# Fitting an antibody to a sigma-70 region 4 protein

Exposed hydrophobic side chains favor being buried, while charged ones resist it unless they find a partner. An antibody faces both on the helices of our target, an RNA polymerase sigma-70 region 4 domain-containing protein from Terrisporobacter, where a greasy patch lies among lysines and arginines. All structures and binding effects here are computed rather than measured.

Target: MTKKDLEQFLSIKCEIKQLNEHKELLEEQKTSIKSQIITDLPKGGGTAKLLEDLMVEIEDVIVDIAKKSVDLATQLLNIENSIENLNSNERRLIRYKYMKGMPYSKIEGRMSYSIRHLKRMHAEILEKIE

Starting antibody Fv: VH: EVKLLESGPGLVAPSESLSITCTISGFSLANYAISWIRQPPGKGLEWLGVIWSDGDTDFNSLFKSRLSITRDNSKSQVFLEMDSLQTDDTAMYYCAKVQFELSMDYWGQGTSVTVSS VL: EIVMTQSPKFMSTSIGDRVNITCKATQNVDIFVTWYQQKPGQSPQALIFLTEVRHTGVPARFTGSGSGTDFTLTINNVKSEDLADYFCLQTYSDEVTFGSGTKLEIK

A model of the two together, with the target as the first chain:
Amino acid sequence: MTKKDLEQFLSIKCEIKQLNEHKELLEEQKTSIKSQIITDLPKGGGTAKLLEDLMVEIEDVIVDIAKKSVDLATQLLNIENSIENLNSNERRLIRYKYMKGMPYSKIEGRMSYSIRHLKRMHAEILEKIE
Amino acid sequence: EVKLLESGPGLVAPSESLSITCTISGFSLANYAISWIRQPPGKGLEWLGVIWSDGDTDFNSLFKSRLSITRDNSKSQVFLEMDSLQTDDTAMYYCAKVQFELSMDYWGQGTSVTVSS
Amino acid sequence: EIVMTQSPKFMSTSIGDRVNITCKATQNVDIFVTWYQQKPGQSPQALIFLTEVRHTGVPARFTGSGSGTDFTLTINNVKSEDLADYFCLQTYSDEVTFGSGTKLEIK
Repeated sequence: MTKKDLEQFLSIKCEIKQLNEHKELLEEQKTSIKSQIITDLPKGGGTAKLLEDLMVEIEDVIVDIAKKSVDLATQLLNIENSIENLNSNERRLIRYKYMKGMPYSKIEGRMSYSIRHLKRMHAEILEKIE
Repeated sequence: EVKLLESGPGLVAPSESLSITCTISGFSLANYAISWIRQPPGKGLEWLGVIWSDGDTDFNSLFKSRLSITRDNSKSQVFLEMDSLQTDDTAMYYCAKVQFELSMDYWGQGTSVTVSS
Repeated sequence: EIVMTQSPKFMSTSIGDRVNITCKATQNVDIFVTWYQQKPGQSPQALIFLTEVRHTGVPARFTGSGSGTDFTLTINNVKSEDLADYFCLQTYSDEVTFGSGTKLEIK
């Protein structure tokens, strides 16, 4: 397990957040179009086709979220398997850094180790898990 | 098949100690943490503590002074000990396999403990 | 300590309905929320972890959503076997906490 491999969990989490934000935007557009149909406002020709196209796009985003969620869970389990033989403090450091996305300044406050010590632990952990 | 089974005394007198054994099968105990949780009758779940694969422990701060958790990997067993029981310690007690961090995927069936004189 | 407050405490619903159960954290717990189902006389069973990932064997009608402090378990097309207590759990902090619980009854 390399540092790049460890970084994949946070990367996938970020992608899922972006997909959810995109889905919410599409849902808002769908609601706006339905309001136009209900109020019978003039114009906008092709409103039924626009609504249909949005519904398809929303479904595509839902599928993408589902696929990424499986990838997220897989990466979590891969990290847990790679660190299972480390001591408790080493496991906590990896979880804080690569699962919770904490900077060293926040981890220092949680673990009562200096930032210099945390960076040394991190380097030693990477050597152990390759 | 992953399985956890709790075995305890059933009835404990006030001020006495509680000992519960969690017996594990279907996975290697040496590789996983085990959590203990309790559920008072008709109430919600309370996390008590965890024993990590290396034998280190963490406890709920409310119970820390009264709890001890140990493990014997060769017997596939984890042990919960709680001191100075009172009637409000009456609950169903569970052990559970930790999947990651302290999220639990498999629970035992529980053992009922009643604290009564 | 992070407190998880569930809503509603009790819900009565009909087969085929859609049910939403919410869990609100007093602090940001990221996506580290697990949902459990506890049927009468049984121990809890994991439904969803990481807010939205279904555990093996969990029907697709169970979905999870949320992030940060606000989380929702949704049961679509409720079935008679869904009669249970439901609990959230946060695992972001070193001292994990369960939600207060929601009792779901079927009319």

Numbering is sequential along each chain. A script picks the mutations, and each mutant is built on and compared with the template, the best design so far.

## Heavy D56E and E101G, light Y92N

Do these mutations strengthen binding? No, predicted binding weakens sharply.

In the template, heavy D56 hydrogen-bonds to target S88, heavy E101 pairs with target R95, and light Y92 lies against target K100. Glycine cannot keep that salt bridge, but the mutant has no reliable placement, so the cause is uncertain.

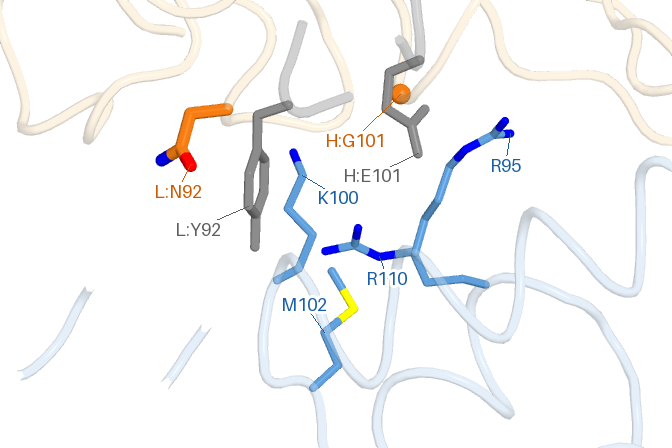
Heavy E101G and light Y92N, with old side chains gray and new ones orange, near target R95 and K100 in blue. In every panel, a dashed line is a polar contact in that particular model; the text follows the consensus of the predictions, so the two can differ.

## Heavy F100Y and E101Y

How does this CDR-H3 pair rate for binding? Harmful, most likely.

Heavy Y100 still touches target L76 and E80. Heavy Y101 rests on target R95 and K100 without the old salt bridge, and light F32 loses touch with that lysine. The new ring may not repay those losses.

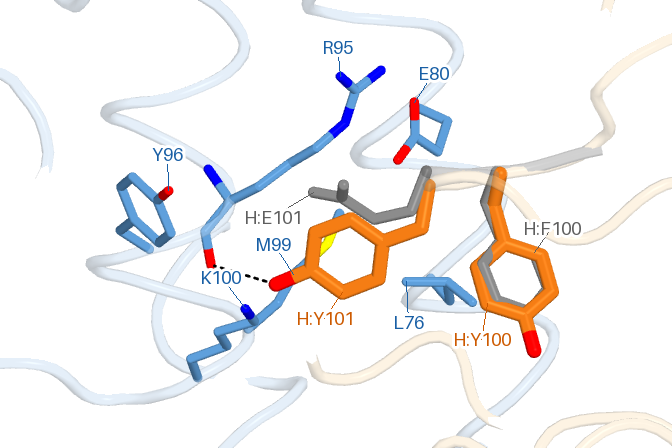
Heavy F100Y and E101Y with target L76, E80, R95 and K100.

## Light I31N, F49L and V53Y

What should we expect from this trio? Probably much weaker binding.

Light I31 leans on target K13, while light F49, in the framework, and light V53 meet target A73. The mutant cannot be placed with confidence. Reshaping side chains so close to a helix may spoil the fit.

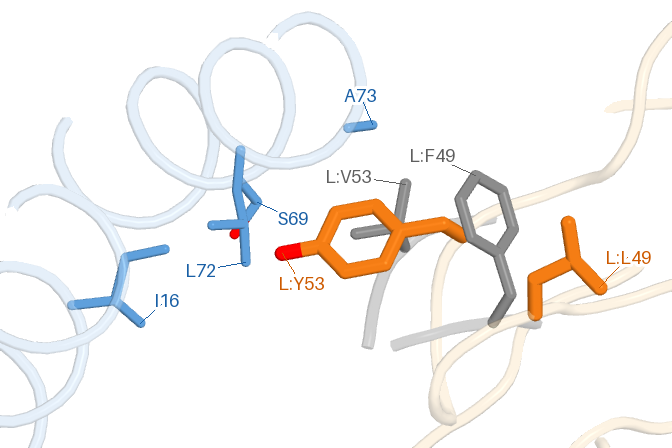
Light V53Y and F49L with target S69, L72 and A73.

## Light F32L, E52L and D94Y

Is binding lost here? Yes, it is predicted to decline steeply.

Light F32 covers target F9, M99 and K100, light E52 hydrogen-bonds to target S69, and light D94 engages target R92 and Y96. No dependable complex emerges, though removing an acid beside an arginine is a plausible cost.

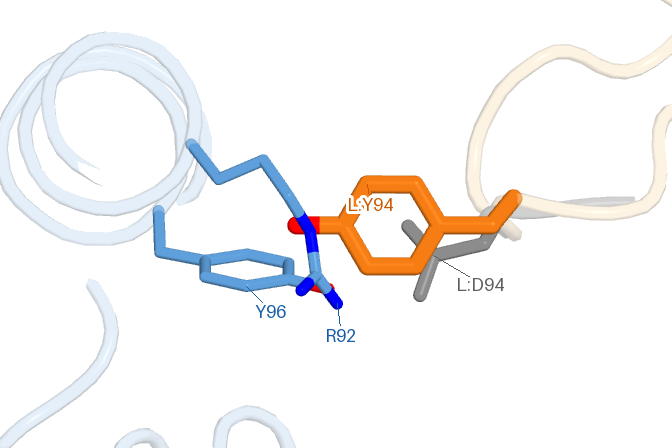
Light D94Y, overlaid on the template pose, with target R92 and Y96.

## Heavy W52Y and F100S, light L50R

Do these changes impair binding? Yes, severely, in the prediction.

Heavy W52 only grazes the target, but heavy F100 and light L50 both cover target L76 in the hydrophobic patch. The new arrangement is unresolved. Serine would cover less of that patch, and arginine would push charge into it.

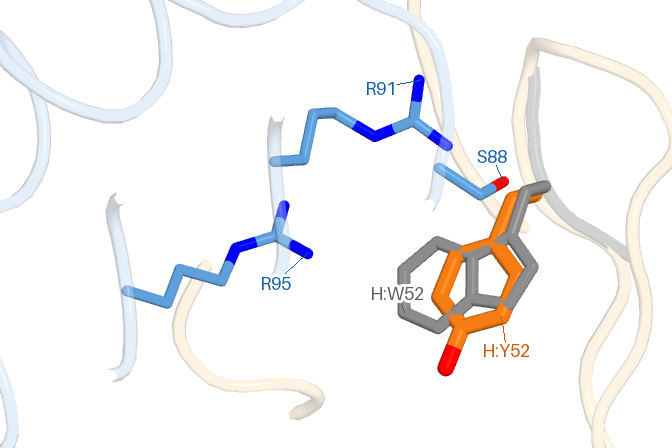
Heavy W52Y, overlaid on the template pose, with target S88, R91 and R95.

## Light I31N and F32Y

Does binding rise after these CDR-L1 mutations? No, modelled binding falls a long way.

Both add polarity where the template presses against target F9, K13, M99 and K100. Burying polar groups there may be costly, but there is no trustworthy pose to check.

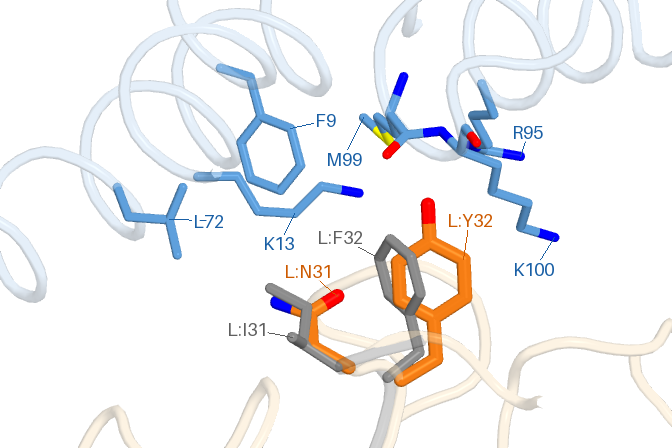
Light I31N and F32Y, overlaid on the template pose, with target F9, K13, M99 and K100.

## Heavy S53N and D56F, light Y92S

Does this mutant bind more strongly than the template? No, it is predicted to bind far more weakly.

Phenylalanine cannot make heavy D56's hydrogen bond to target S88, and serine lacks the ring that light Y92 lays against target K100. With the placement uncertain, neither these nor heavy S53N can be singled out.

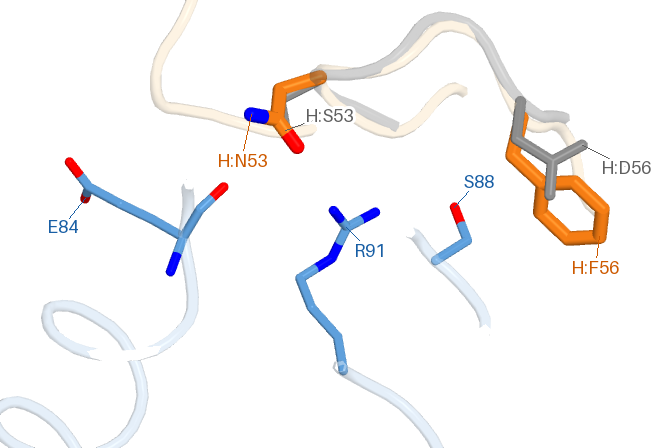
Heavy S53N and D56F, overlaid on the template pose, with target E84, S88 and R91.

## Heavy S53A, light L50F and D94S

What is the likely outcome? Greatly diminished predicted binding.

Light L50 nestles among target F9, L72, A73 and L76, where phenylalanine may be too bulky. Light D94S removes the charge facing target R92. Both explanations are inferences, since the mutant finds no convincing position.

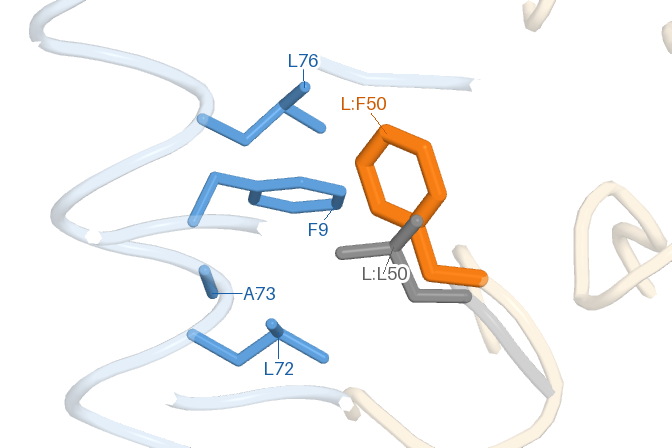
Light L50F, overlaid on the template pose, with target F9, L72, A73 and L76.

## Heavy S53Y, light I31V

Does this pair cost binding? Yes, the computed loss is large.

Heavy S53 just brushes target E84 and R91, and tyrosine needs much more room. Valine shortens light I31 where it meets target K13. The modelled complex is too uncertain to separate these effects.

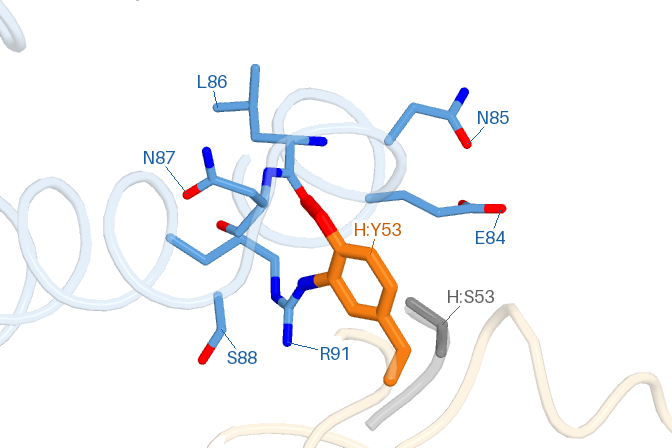
Heavy S53Y with target E84, S88 and R91.

## Heavy S53N, light F49Y

Is binding impaired by these modest swaps? Yes, it is predicted to suffer badly.

Light Y49 keeps the contact with target A73, while heavy N53 skims target E84 and no longer reaches R91. Such small differences do not explain the drop.

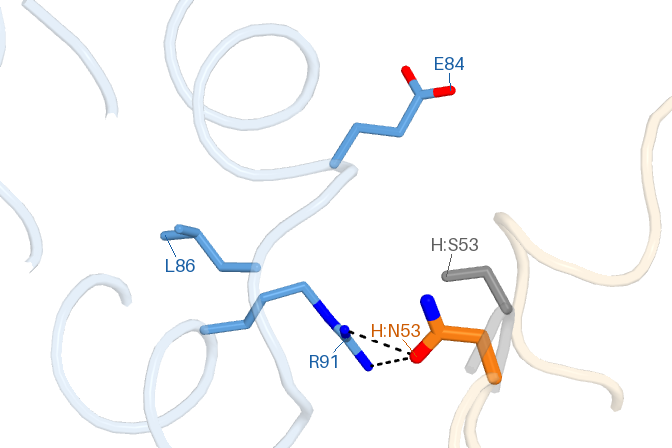
Heavy S53N with target E84, L86 and R91.

## Heavy F100Y, light E52Y

Does binding go up with these tyrosines? Yes, predicted binding rises, and this mutant replaces the starting design as the template.

In CDR-L2, light Y52 trades the hydrogen bond to target S69 for one to N20 and settles against I16, a mixed surface that suits a ring with a hydroxyl. Heavy Y100 touches target L76 and L77, and light D30 adds packing against target K13. Heavy F100Y also appeared in a losing mutant, which hints at light E52Y without isolating it.

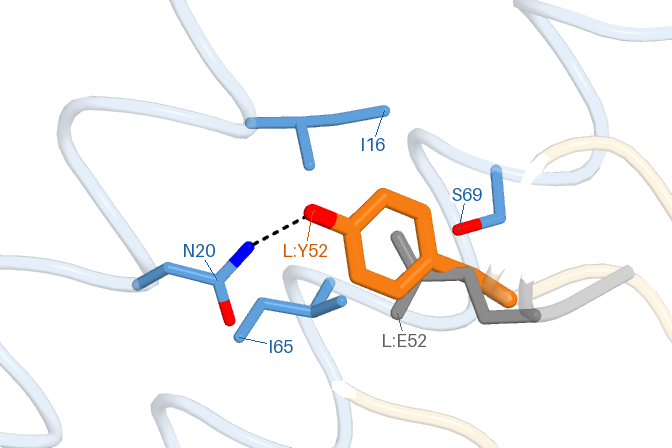
Light E52Y with target I16, N20, I65 and S69.

## Light I31R and Y52W

How do these larger side chains rate? Very harmful to binding, most likely.

Tryptophan lacks the hydroxyl that light Y52 offers target N20, and light R31 would put positive charge beside target K13. No firm pose is available to confirm either concern.

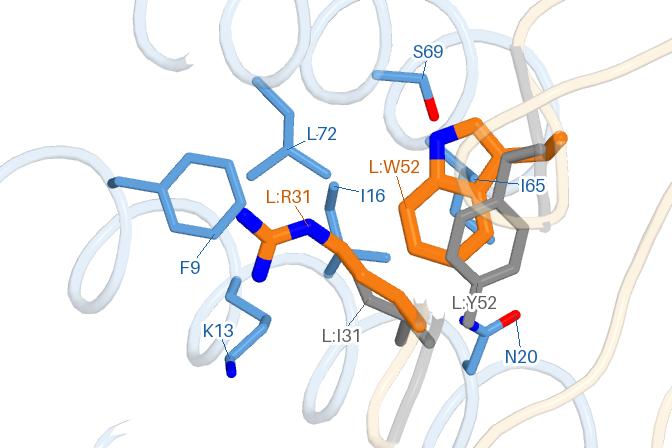
Light I31R and Y52W, overlaid on the template pose, with target K13, I16 and N20.

## Heavy Y32K and E101D

What is expected of this pair? Probably improved binding, so both join the template.

Heavy position 32, in CDR-H1, has no lasting target contact before or after. Heavy E101 lies along target R95 and, in this template, pairs with target K100. The shorter D101 only grazes target L76, while heavy L102 now meets target R95. CDR-H3 may seat better despite the lost salt bridge.

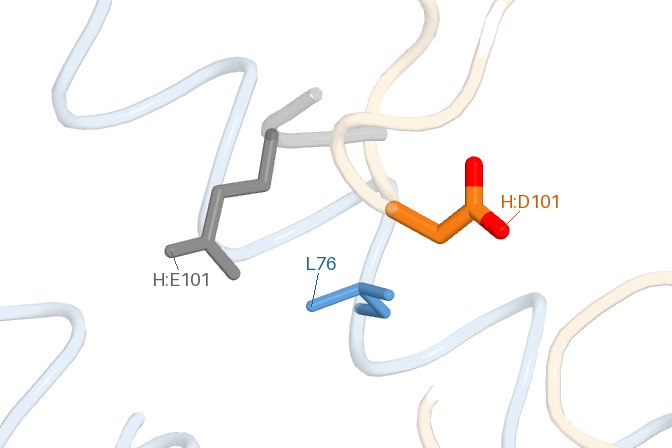
Heavy E101D with target L76, the old binder overlaid on the new pose.

## Heavy D54N and Y100D

Is binding lost with these mutations? Yes, the model shows a steep decline.

Heavy D54 gives up its hold on target S88 and R91, and as asparagine it touches target G109. Heavy D100 leaves target L76, L77 and E80 to pair with R95. The antibody sits differently, and the new salt bridge apparently cannot replace the old anchors.

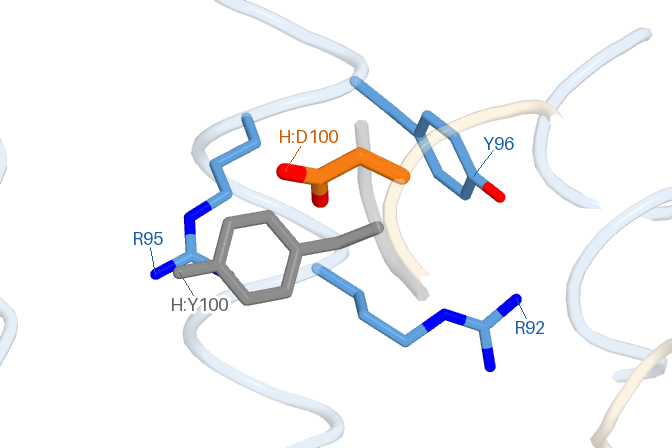
Heavy Y100D with target R92, R95 and Y96, the old binder overlaid on the new pose.

## Heavy S53Q and G55S, light S93D

Do these mutations impair binding? No, predicted binding improves, and all are kept.

In CDR-H2, heavy Q53 lies against target R91, which serine hardly reached, while heavy position 55 still makes no stable contact. Glutamine's flexible length may offer what alanine, asparagine and tyrosine cannot. In CDR-L3, light D93 replaces a faint touch on target K100 with a salt bridge to R110. The individual contributions remain unknown.

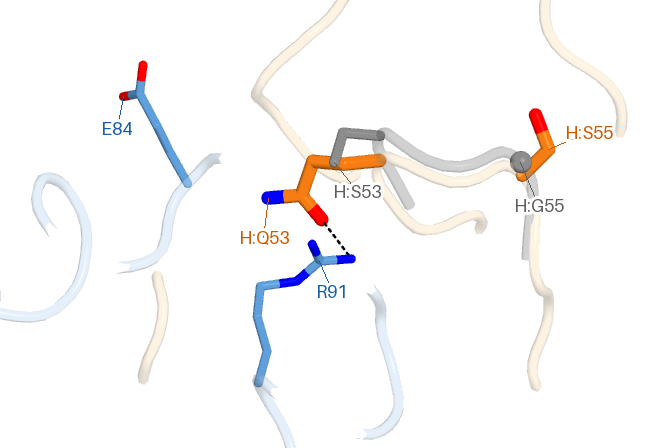
Heavy S53Q and G55S with target E84 and R91.

## The resulting design

The best design carries heavy Y32K, S53Q, G55S, F100Y and E101D with light E52Y and S93D. Its interface is confidently modelled, and its predicted binding is far better than at the start.

Final sequence: VH: EVKLLESGPGLVAPSESLSITCTISGFSLANKAISWIRQPPGKGLEWLGVIWQDSDTDFNSLFKSRLSITRDNSKSQVFLEMDSLQTDDTAMYYCAKVQYDLSMDYWGQGTSVTVSS VL: EIVMTQSPKFMSTSIGDRVNITCKATQNVDIFVTWYQQKPGQSPQALIFLTYVRHTGVPARFTGSGSGTDFTLTINNVKSEDLADYFCLQTYDDEVTFGSGTKLEIK

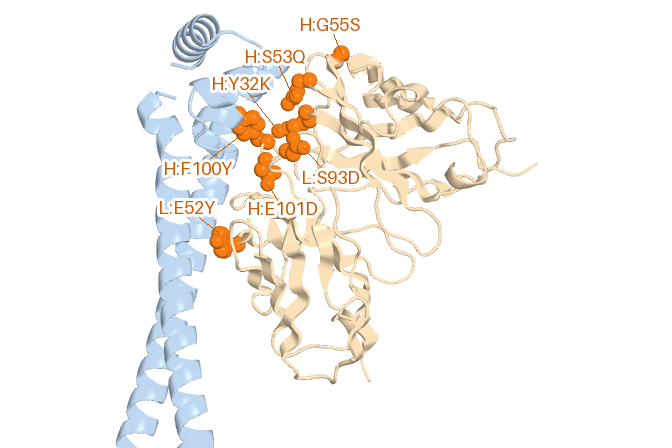
The final complex, with the target pale blue, the binder pale orange and the mutated side chains as orange spheres.

## What this target wants

The predictions favor acids facing the target's basic residues: heavy D54 and D58 at target R91 and R92, respectively, light D30 at target K13, light D93 at target R110, and light D94 at target R92 and R95. Heavy D54 and D56 also hydrogen-bond to target S88.

Elsewhere they favor rings and fitted nonpolar side chains. Heavy Y100 ends up among target L76, I79, I83 and M99, hydrogen-bonding to the target backbone. Light L50 covers target F9 and L72, light Y52 reaches target I16 and I65, and light F32 and Y92 rest against target K100.

They disfavor mutants that put charge on the hydrophobic patch, shrink its aromatic partners or neutralize the anchoring acids. Because every mutant combines changes, these are trends rather than rules for single residues.